Fitting a nanobody to an L,D-transpeptidase domain

A surface built largely from beta strands, with aromatic rings lying among charges of both signs, poses a chemical problem: a binder must cover the greasy parts without stranding the polar ones. The site here belonged to an L,D-TPase catalytic domain-containing protein from Nocardioidaceae, and the binder was a nanobody. All structures and binding effects below were computed, not measured.

Target sequence: MSGTTSLPPDSGEGRRIVFSEGQQRVWLVDDAGKVVRTYLVSGSLTDNLFEGTYEVFSRSRHAIGIDDSGTMEYFVRFTHGTGGAAIGFHTIPVDDGKPVQTRAELGTPQSHGCIRQARRDAIALWDFAPVGTTVVVTA

Starting nanobody: EVQLVESGGGLVQAGGSLRLSCAASGSISRIETMGWYRQAPGKQRVVVASISNDGVKFYSNSVKGRFTISRDNAKNTVYLQMNSLKPEDTAVYYCWLLDIRDRAYWGQGTQVTVSS

Predicted starting complex, target first:
Amino acid sequence: MSGTTSLPPDSGEGRRIVFSEGQQRVWLVDDAGKVVRTYLVSGSLTDNLFEGTYEVFSRSRHAIGIDDSGTMEYFVRFTHGTGGAAIGFHTIPVDDGKPVQTRAELGTPQSHGCIRQARRDAIALWDFAPVGTTVVVTA
Amino acid sequence: EVQLVESGGGLVQAGGSLRLSCAASGSISRIETMGWYRQAPGKQRVVVASISNDGVKFYSNSVKGRFTISRDNAKNTVYLQMNSLKPEDTAVYYCWLLDIRDRAYWGQGTQVTVSS
């Protein structure tokens, strides 16, 4: 299956973030419906994030992993997983000074819930997505 | 360990109001965000409102303009004033908080029922 950068059909309207679980890809879509940025990410290894429409409810410039497994930056939260931990977008975590995955692995599921991003993309999403921004999760 | 106790739910007619309260107790470390989720029958639990430690408030589009979140930092208590209630607001409302380590804590839930 060749990769695609096309915005998934039926992914909402207006200014929003779209995350495709199947494609492991994010699109940032402006008020006019134009895709202003798209990039590969790494989401959950398990099926613990339901398709649907969500809203950003909290953000942290710096965060610590739930099990002290590392640190991350630019955490933008929009829901909670089945275990109750927050789900959102952030940088690839760093544990003991080492990234927990490579950038080349972006595009495949790697996490236990959150959506890991290259740092440049995490910053772009942060600037795009104040509290209240719509997040659409698709297949 | 942190415990969250909700109060203030009940049965109310459409157009009415309720005020929910949630008090946090136990080993209260730095709180990042407090708020409310709700779960309607057969639906997923979804965020209703939140308030961060620096006072930034979030409201879902379904409640914006009708609900008001506030917090009393001295009492580690968060409130949800719910006005102009509609039958679609019927749900179990859960208080929640996130600490600085992004650990989520949940209350037991309080039922809100809005009759037409």
């Amino acid at each position: 299956m060749s990769g695609t950068t096309s915005l998934p059909p039926d992914s909402g309207e207006g200014r929003r973030i779209v995350f495709s679980e199947g494609q492991q890809r994010v699109w940032l879509v402006d008020d006019a419906g134009k895709v202003v940025r798209t990039y590969l990410v790494s989401g959950s290894l398990t099926d613990n994030l339901f398709e649907g429409t969500y809203e950003v409810f909290s953000r942290s410039r710096h965060a610590i992993g739930i099990d002290d497994s590392g640190t991350m930056e630019y955490f933008v939260r929009f829901t909670h997983g089945t275990g109750g931990a927050a789900i959102g977008f952030h940088t690839i975590p760093v544990d003991d000074g080492k990234p927990v995955q490579t950038r080349a692995e972006l595009g495949t599921p790697q996490s236990h819930g959150c959506i890991r991003q290259a740092r440049r993309d995490a910053i772009a999403l942060w600037d795009f997505a104040p509290v209240g921004t719509t997040v659409v999760v698709t297949a | 360990e942190v415990q969250l106790v909700e109060s203030g739910g009940g049965l109310v007619q459409a157009g009415g109001s309720l005020r929910l309260s949630c008090a946090a107790s136990g080993s209260i470390s730095r709180i990042e965000t407090m708020g409310w989720y709700r779960q309607a029958p057969g639906k997923q639990r979804v965020v209703v409102a939140s308030i961060s430690n620096d006072g930034v408030k979030f409201y879902s589009n379904s409640v914006k303009g009708r609900f008001t979140i506030s917090r009393d930092n001295a009492k580690n208590t968060v409130y949800l004033q719910m006005n102009s209630l509609k039958p679609e607001d019927t749900a179990v409302y859960y208080c929640w908080l996130l600490d600085i380590r992004d650990r989520a804590y949940w209350g037991q839930g309080t039922q809100v029922t809005v009759s037409s």

Numbering runs sequentially along each chain, not by an antibody scheme. Every replacement was made in the binder, on the best design so far, called the parent.

Round 1 combined p.Val56Met, p.Trp96His and p.Asp102Phe. Val56 in CDR2 had rested on target Val131. In CDR3, Trp96 had packed on target Phe57 and His80, while Asp102 lay against target Phe75 and paired with target Arg77. Carrying these replacements, the binder was predicted to bind worse than the parent. No reliable pose emerged, and the blame could not be divided.

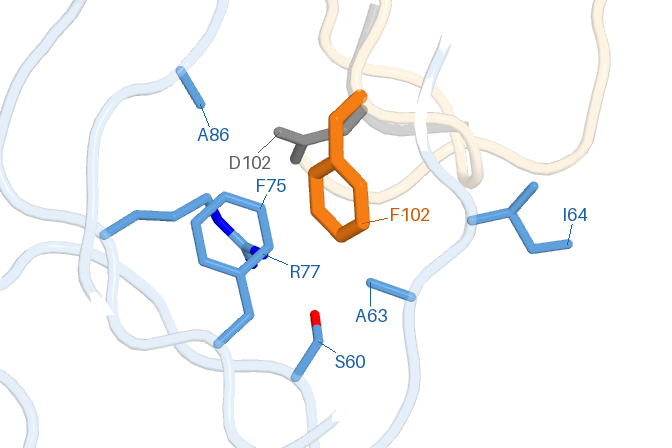
The p.Asp102Phe replacement near target Phe75 and Arg77, with the old side chain gray, the new one orange and target residues blue. In every panel, a dashed line is a polar contact in that particular model; the discussion ignores those that don't recur across predictions.

Round 2 joined p.Glu32Thr, p.Trp96Val and p.Arg101Leu. Besides the Trp96 packing, the parent had a hydrogen bond from CDR1 Glu32 to target Ser60 and a salt bridge from CDR3 Arg101 to target Asp68. The modelled interface became weaker, its geometry uncertain. Both rounds had shrunk Trp96, suggesting, without isolating it, a need for its large ring.

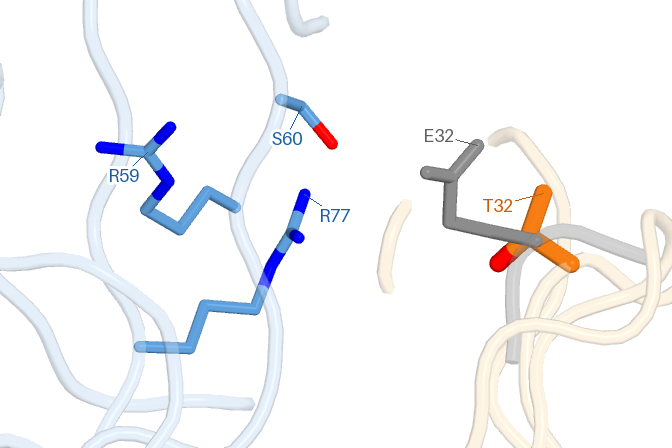
The p.Glu32Thr replacement beside target Arg59, Ser60 and Arg77.

Round 3 tested p.Ala104Gly in CDR3, where alanine had only grazed target His80 and Gly84. Predicted recognition improved, and this variant became the parent. Glycine itself touched little, but binder Trp96 traded packing on target His80 for a hydrogen bond to the target Gly84 backbone. Binder Glu32 and Leu98 gained packing on target Arg77, while Tyr37 lost its hydrogen bond to target His80. Removing the methyl perhaps let the loop settle differently.

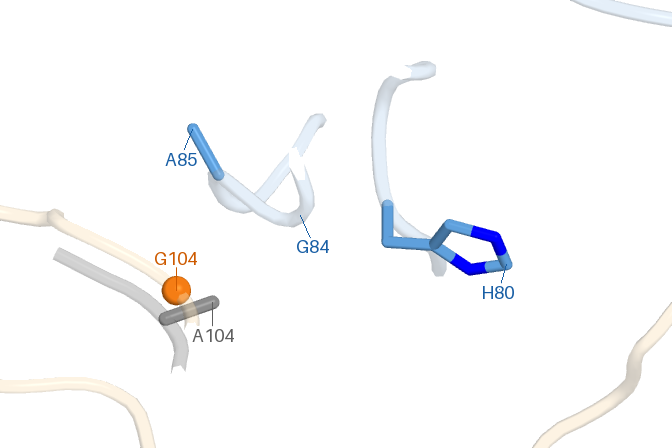
The p.Ala104Gly replacement near target His80, Gly84 and Ala85.

Round 4 made p.Phe58Glu in CDR2, whose ring had covered target Glu55, Val56, Phe57, Val131 and Gly132. In silico, affinity declined steeply. No trustworthy pose was found, but in the parent's arrangement a carboxylate would probably have suited this greasy patch and its neighboring acid poorly.

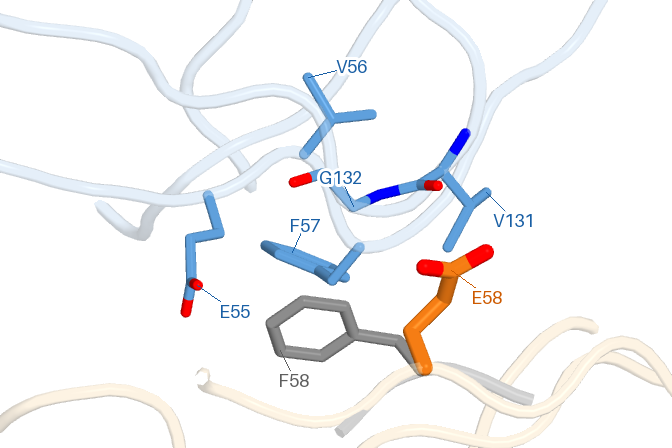
The p.Phe58Glu variant laid onto the parent's pose, near target Glu55, Phe57 and Val131.

Round 5 tried p.Asp102Trp, replacing the aspartate that met target Phe75 and Arg77. The binder ended up with poorer predicted binding and no dependable placement. Giving up a salt bridge for a bulky ring may have gone uncompensated in this setting.

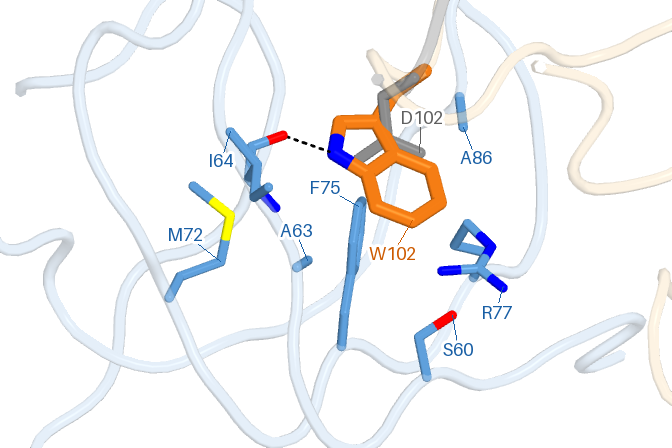
The p.Asp102Trp replacement near target Ile64, Phe75 and Arg77.

Round 6 combined p.Phe58Glu and p.Asp102Trp with p.Ile100Val, at a CDR3 residue that had merely brushed target Ile64. Carrying all three, the binder improved in computed binding and became the parent. Its pose shifted. Glu58 formed a salt bridge with target Arg59 and packed on target Val131. Trp102 packed on target Ala63, Phe75 and Arg77 and hydrogen-bonded to the target Ile64 backbone, while its own backbone bonded to that of target Ala86. Val100 remained peripheral. Binder framework residues Tyr37 and Val47 engaged target Phe57 and Glu55, respectively, and Glu32 let go of the target. Two replacements that were unfavorable alone thus belonged to a favorable set, probably because the shift gave them different surroundings, although the valine's share was not isolated.

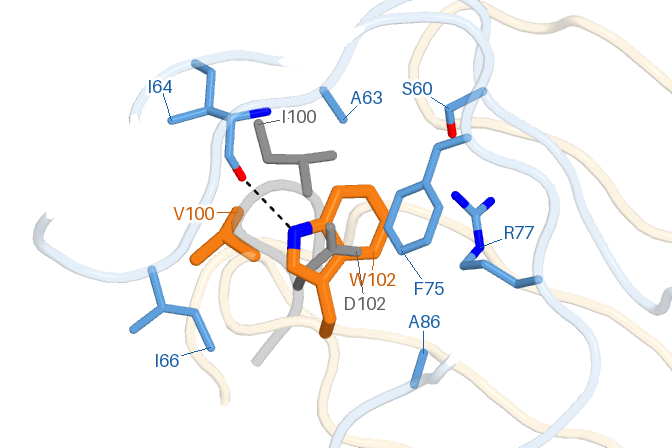
The p.Asp102Trp and p.Ile100Val replacements near target Ile64, Ile66, Phe75 and Arg77.

Round 7 introduced p.Thr33Pro in CDR1, where threonine now barely reached target Ser58, Ser60 and Arg77. The predicted interface became stronger, and proline was kept. It made little contact itself, but binder Trp96 gained packing on target Ser58, and Val100 on target Ile66. Proline restricts the backbone, so it may have steadied the neighboring loops.

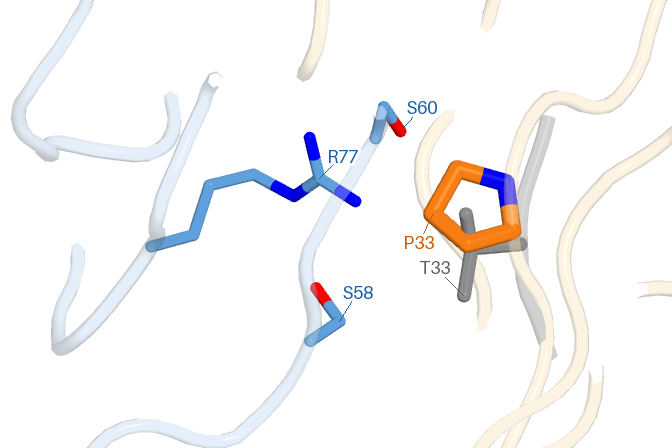
The p.Thr33Pro replacement beside target Ser58, Ser60 and Arg77.

Round 8 examined p.Gly104Thr, at a glycine that by now shared a backbone hydrogen bond with target Gly84. Modelled recognition was far poorer than in the parent. Threonine packed on and hydrogen-bonded to target His80, but the backbone bond disappeared, as did binder Val100's contact with target Ile66. Since glycine had also outdone alanine, a side chain here seemed to hinder close backbone approach.

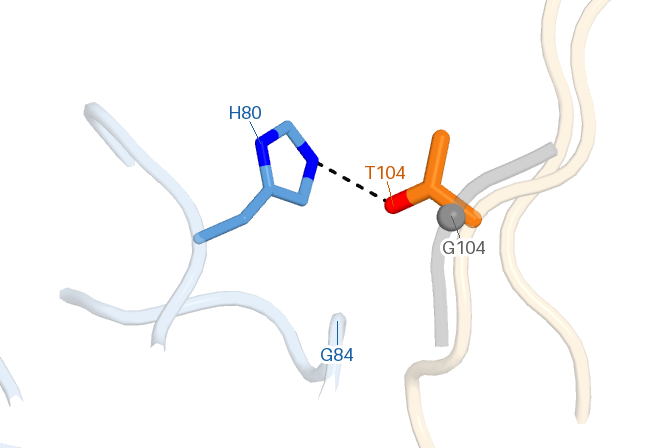
The p.Gly104Thr replacement next to target His80 and Gly84.

Round 9 made p.Arg103Ser in CDR3, where arginine had skimmed target Gly84 and Ala85. In silico, affinity declined. Serine skimmed the same pair, and binder Val100 again left target Ile66, but these small differences did not clearly explain the result.

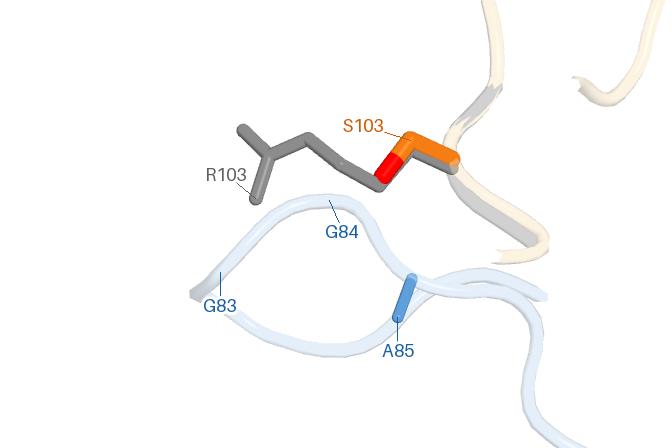
The p.Arg103Ser replacement near target Gly83, Gly84 and Ala85.

Round 10 brought p.Glu58Asp, shortening the acid that met target Arg59 and Val131. The binder was predicted to bind about as well as before, and the parent stayed. Aspartate kept both contacts, including the salt bridge, while CDR2 gained contacts and CDR3 lost some. Charge appeared to matter more than length.

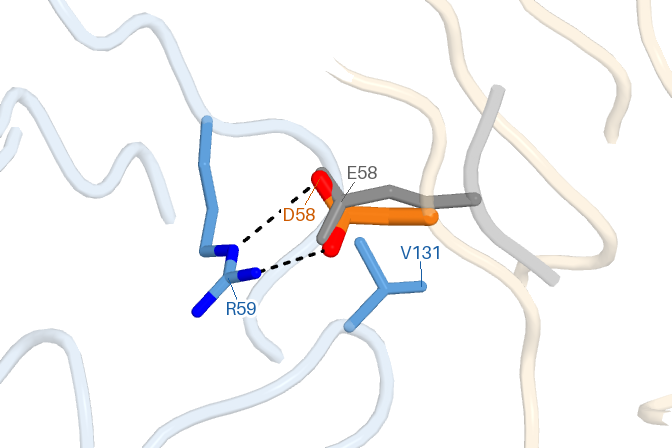
The p.Glu58Asp replacement beside target Arg59 and Val131.

Round 11 grouped p.Trp96Tyr, p.Leu98Thr and p.Gly104His in CDR3. Trp96 had packed on target Phe57 and Ser58, Leu98 on target Phe57, Arg77 and Ala86, and Gly104 had bonded to target Gly84. Carrying these, the binder was severely impaired in predicted binding and lacked a credible pose. Reduced hydrophobic cover or crowding at 104 could each have contributed.

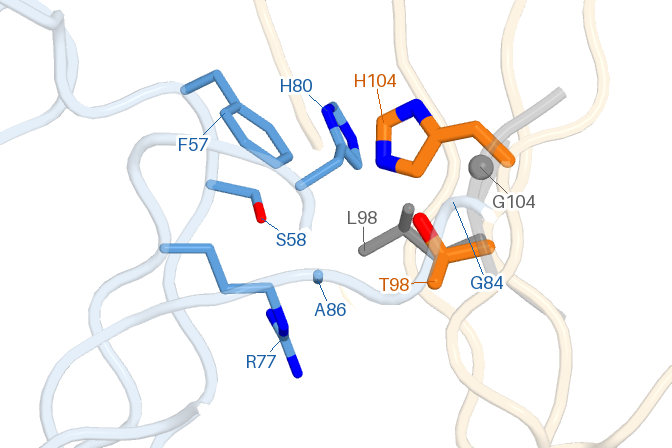
The p.Leu98Thr and p.Gly104His replacements near target Phe57, Arg77, His80 and Gly84.

Round 12 tested p.Glu58Lys, reversing the charge paired with target Arg59. The computed interface became much weaker. The binder adopted a different pose in which lysine found no lasting contact, consistent with repulsion from that arginine.

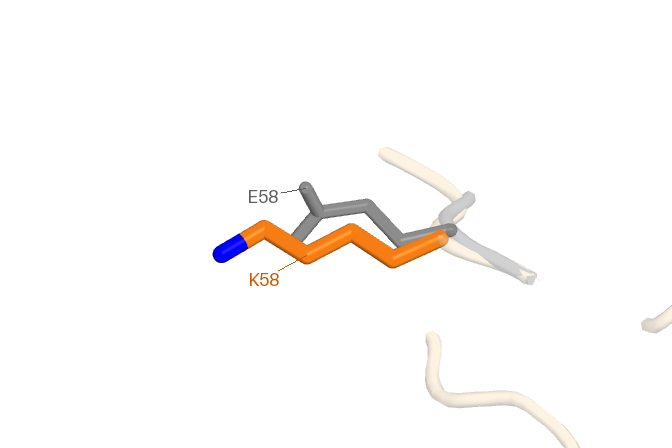
The p.Glu58Lys replacement with the parent laid onto the new pose, and no target residue close enough to draw.

Round 13 combined p.Arg30Gly and p.Glu32Gln in CDR1 with p.Ser52Thr in CDR2, none of whose old residues touched the target consistently. Predicted recognition improved, and all three were carried forward. Thr52 lightly met target Arg59 and Ser60, while the others stayed clear. The contacts neither explained the gain nor singled out a replacement.

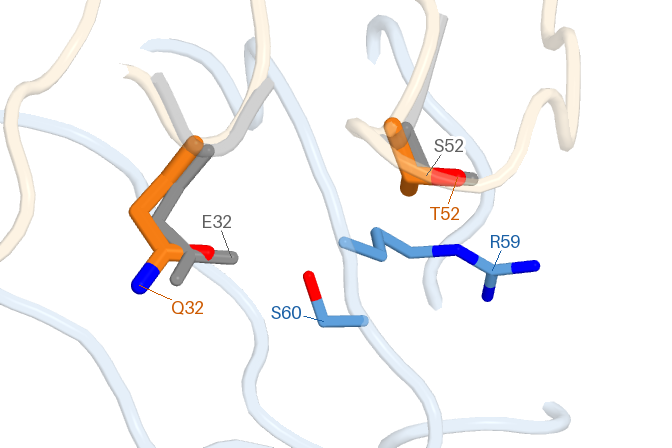
The p.Ser52Thr and p.Glu32Gln replacements with target Arg59 and Ser60.

Round 14 joined p.Glu58Ser, p.Tyr59Asn and p.Trp102Phe. Glu58 had paired with target Arg59, CDR2 Tyr59 had brushed target Val131, and Trp102 had spanned target Ala63, Phe75 and Arg77. In silico, affinity fell sharply, with no convincing pose. Serine lacks the charge and phenylalanine the ring NH, so two anchors may have weakened together.

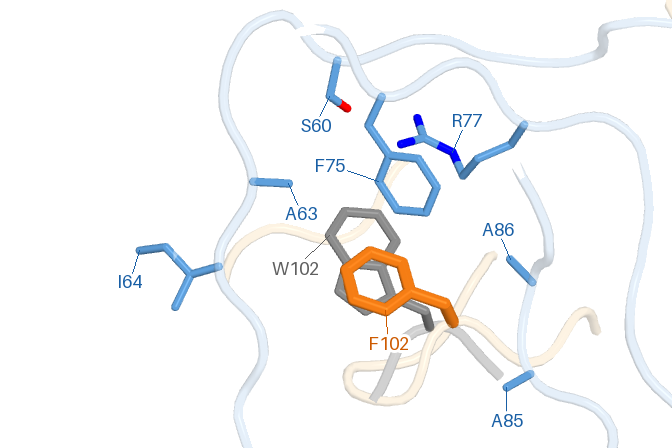
The variant containing p.Trp102Phe laid onto the parent's pose, near target Ile64, Phe75 and Arg77.

Round 15 made p.Trp102Asn alone, removing that broad ring and its hydrogen bond to target Ile64. The binder ended up with much worse predicted binding. Asparagine retained contact with target Phe75 and the backbone bond to target Ala86, and hydrogen-bonded to target Arg77. It missed target Ala63 and Ile64, however, and binder Ser50 left target Ser58. In this pose, a small amide apparently could not fill the indole's place.

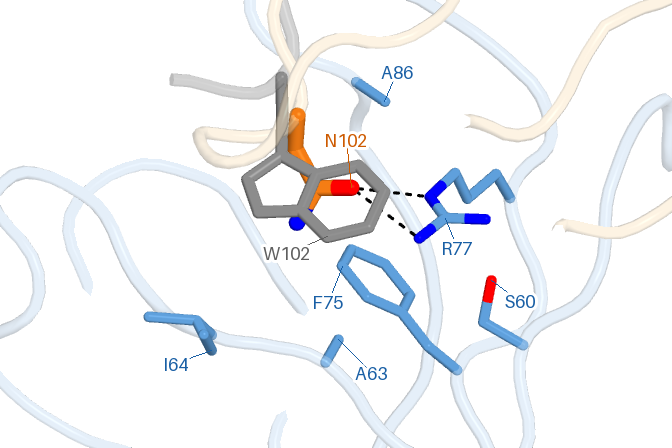
The p.Trp102Asn replacement near target Ala63, Ile64, Phe75 and Arg77.

The best design came from round 13, accumulating the replacements of rounds 3, 6, 7 and 13. It had a confidently modelled interface and was predicted to bind far better than the starting nanobody.

Final nanobody: EVQLVESGGGLVQAGGSLRLSCAASGSISGIQPMGWYRQAPGKQRVVVASITNDGVKEYSNSVKGRFTISRDNAKNTVYLQMNSLKPEDTAVYYCWLLDVRWRGYWGQGTQVTVSS

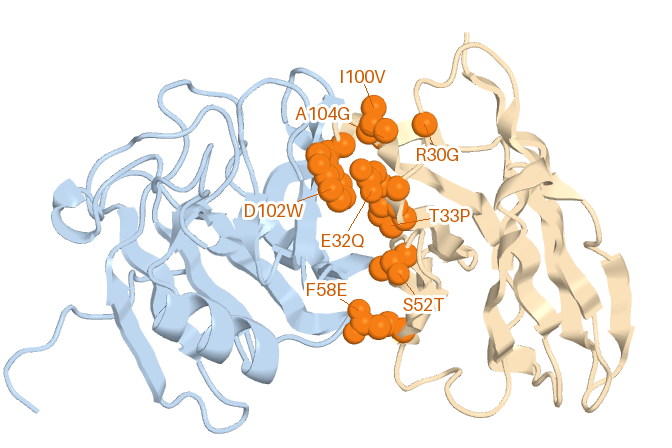
The whole final complex, with the target pale blue, the binder pale orange and side chains differing from the start as orange spheres.

Against this target, the predictions favored an acid at binder position 58, facing target Arg59, together with tryptophan at 102, across target Ala63, Phe75 and Arg77. That preference emerged in the shifted pose, with Val100 present. They also favored glycine at 104 for backbone pairing with target Gly84, proline at 33 and arginine at 103. Binder Tyr37, Val47, Trp96 and Leu98 supplied hydrophobic cover for target Phe57, though none was tested alone. The predictions argued against a positive charge at 58, a small amide at 102, a side chain at 104, and installing either Glu58 or Trp102 by itself.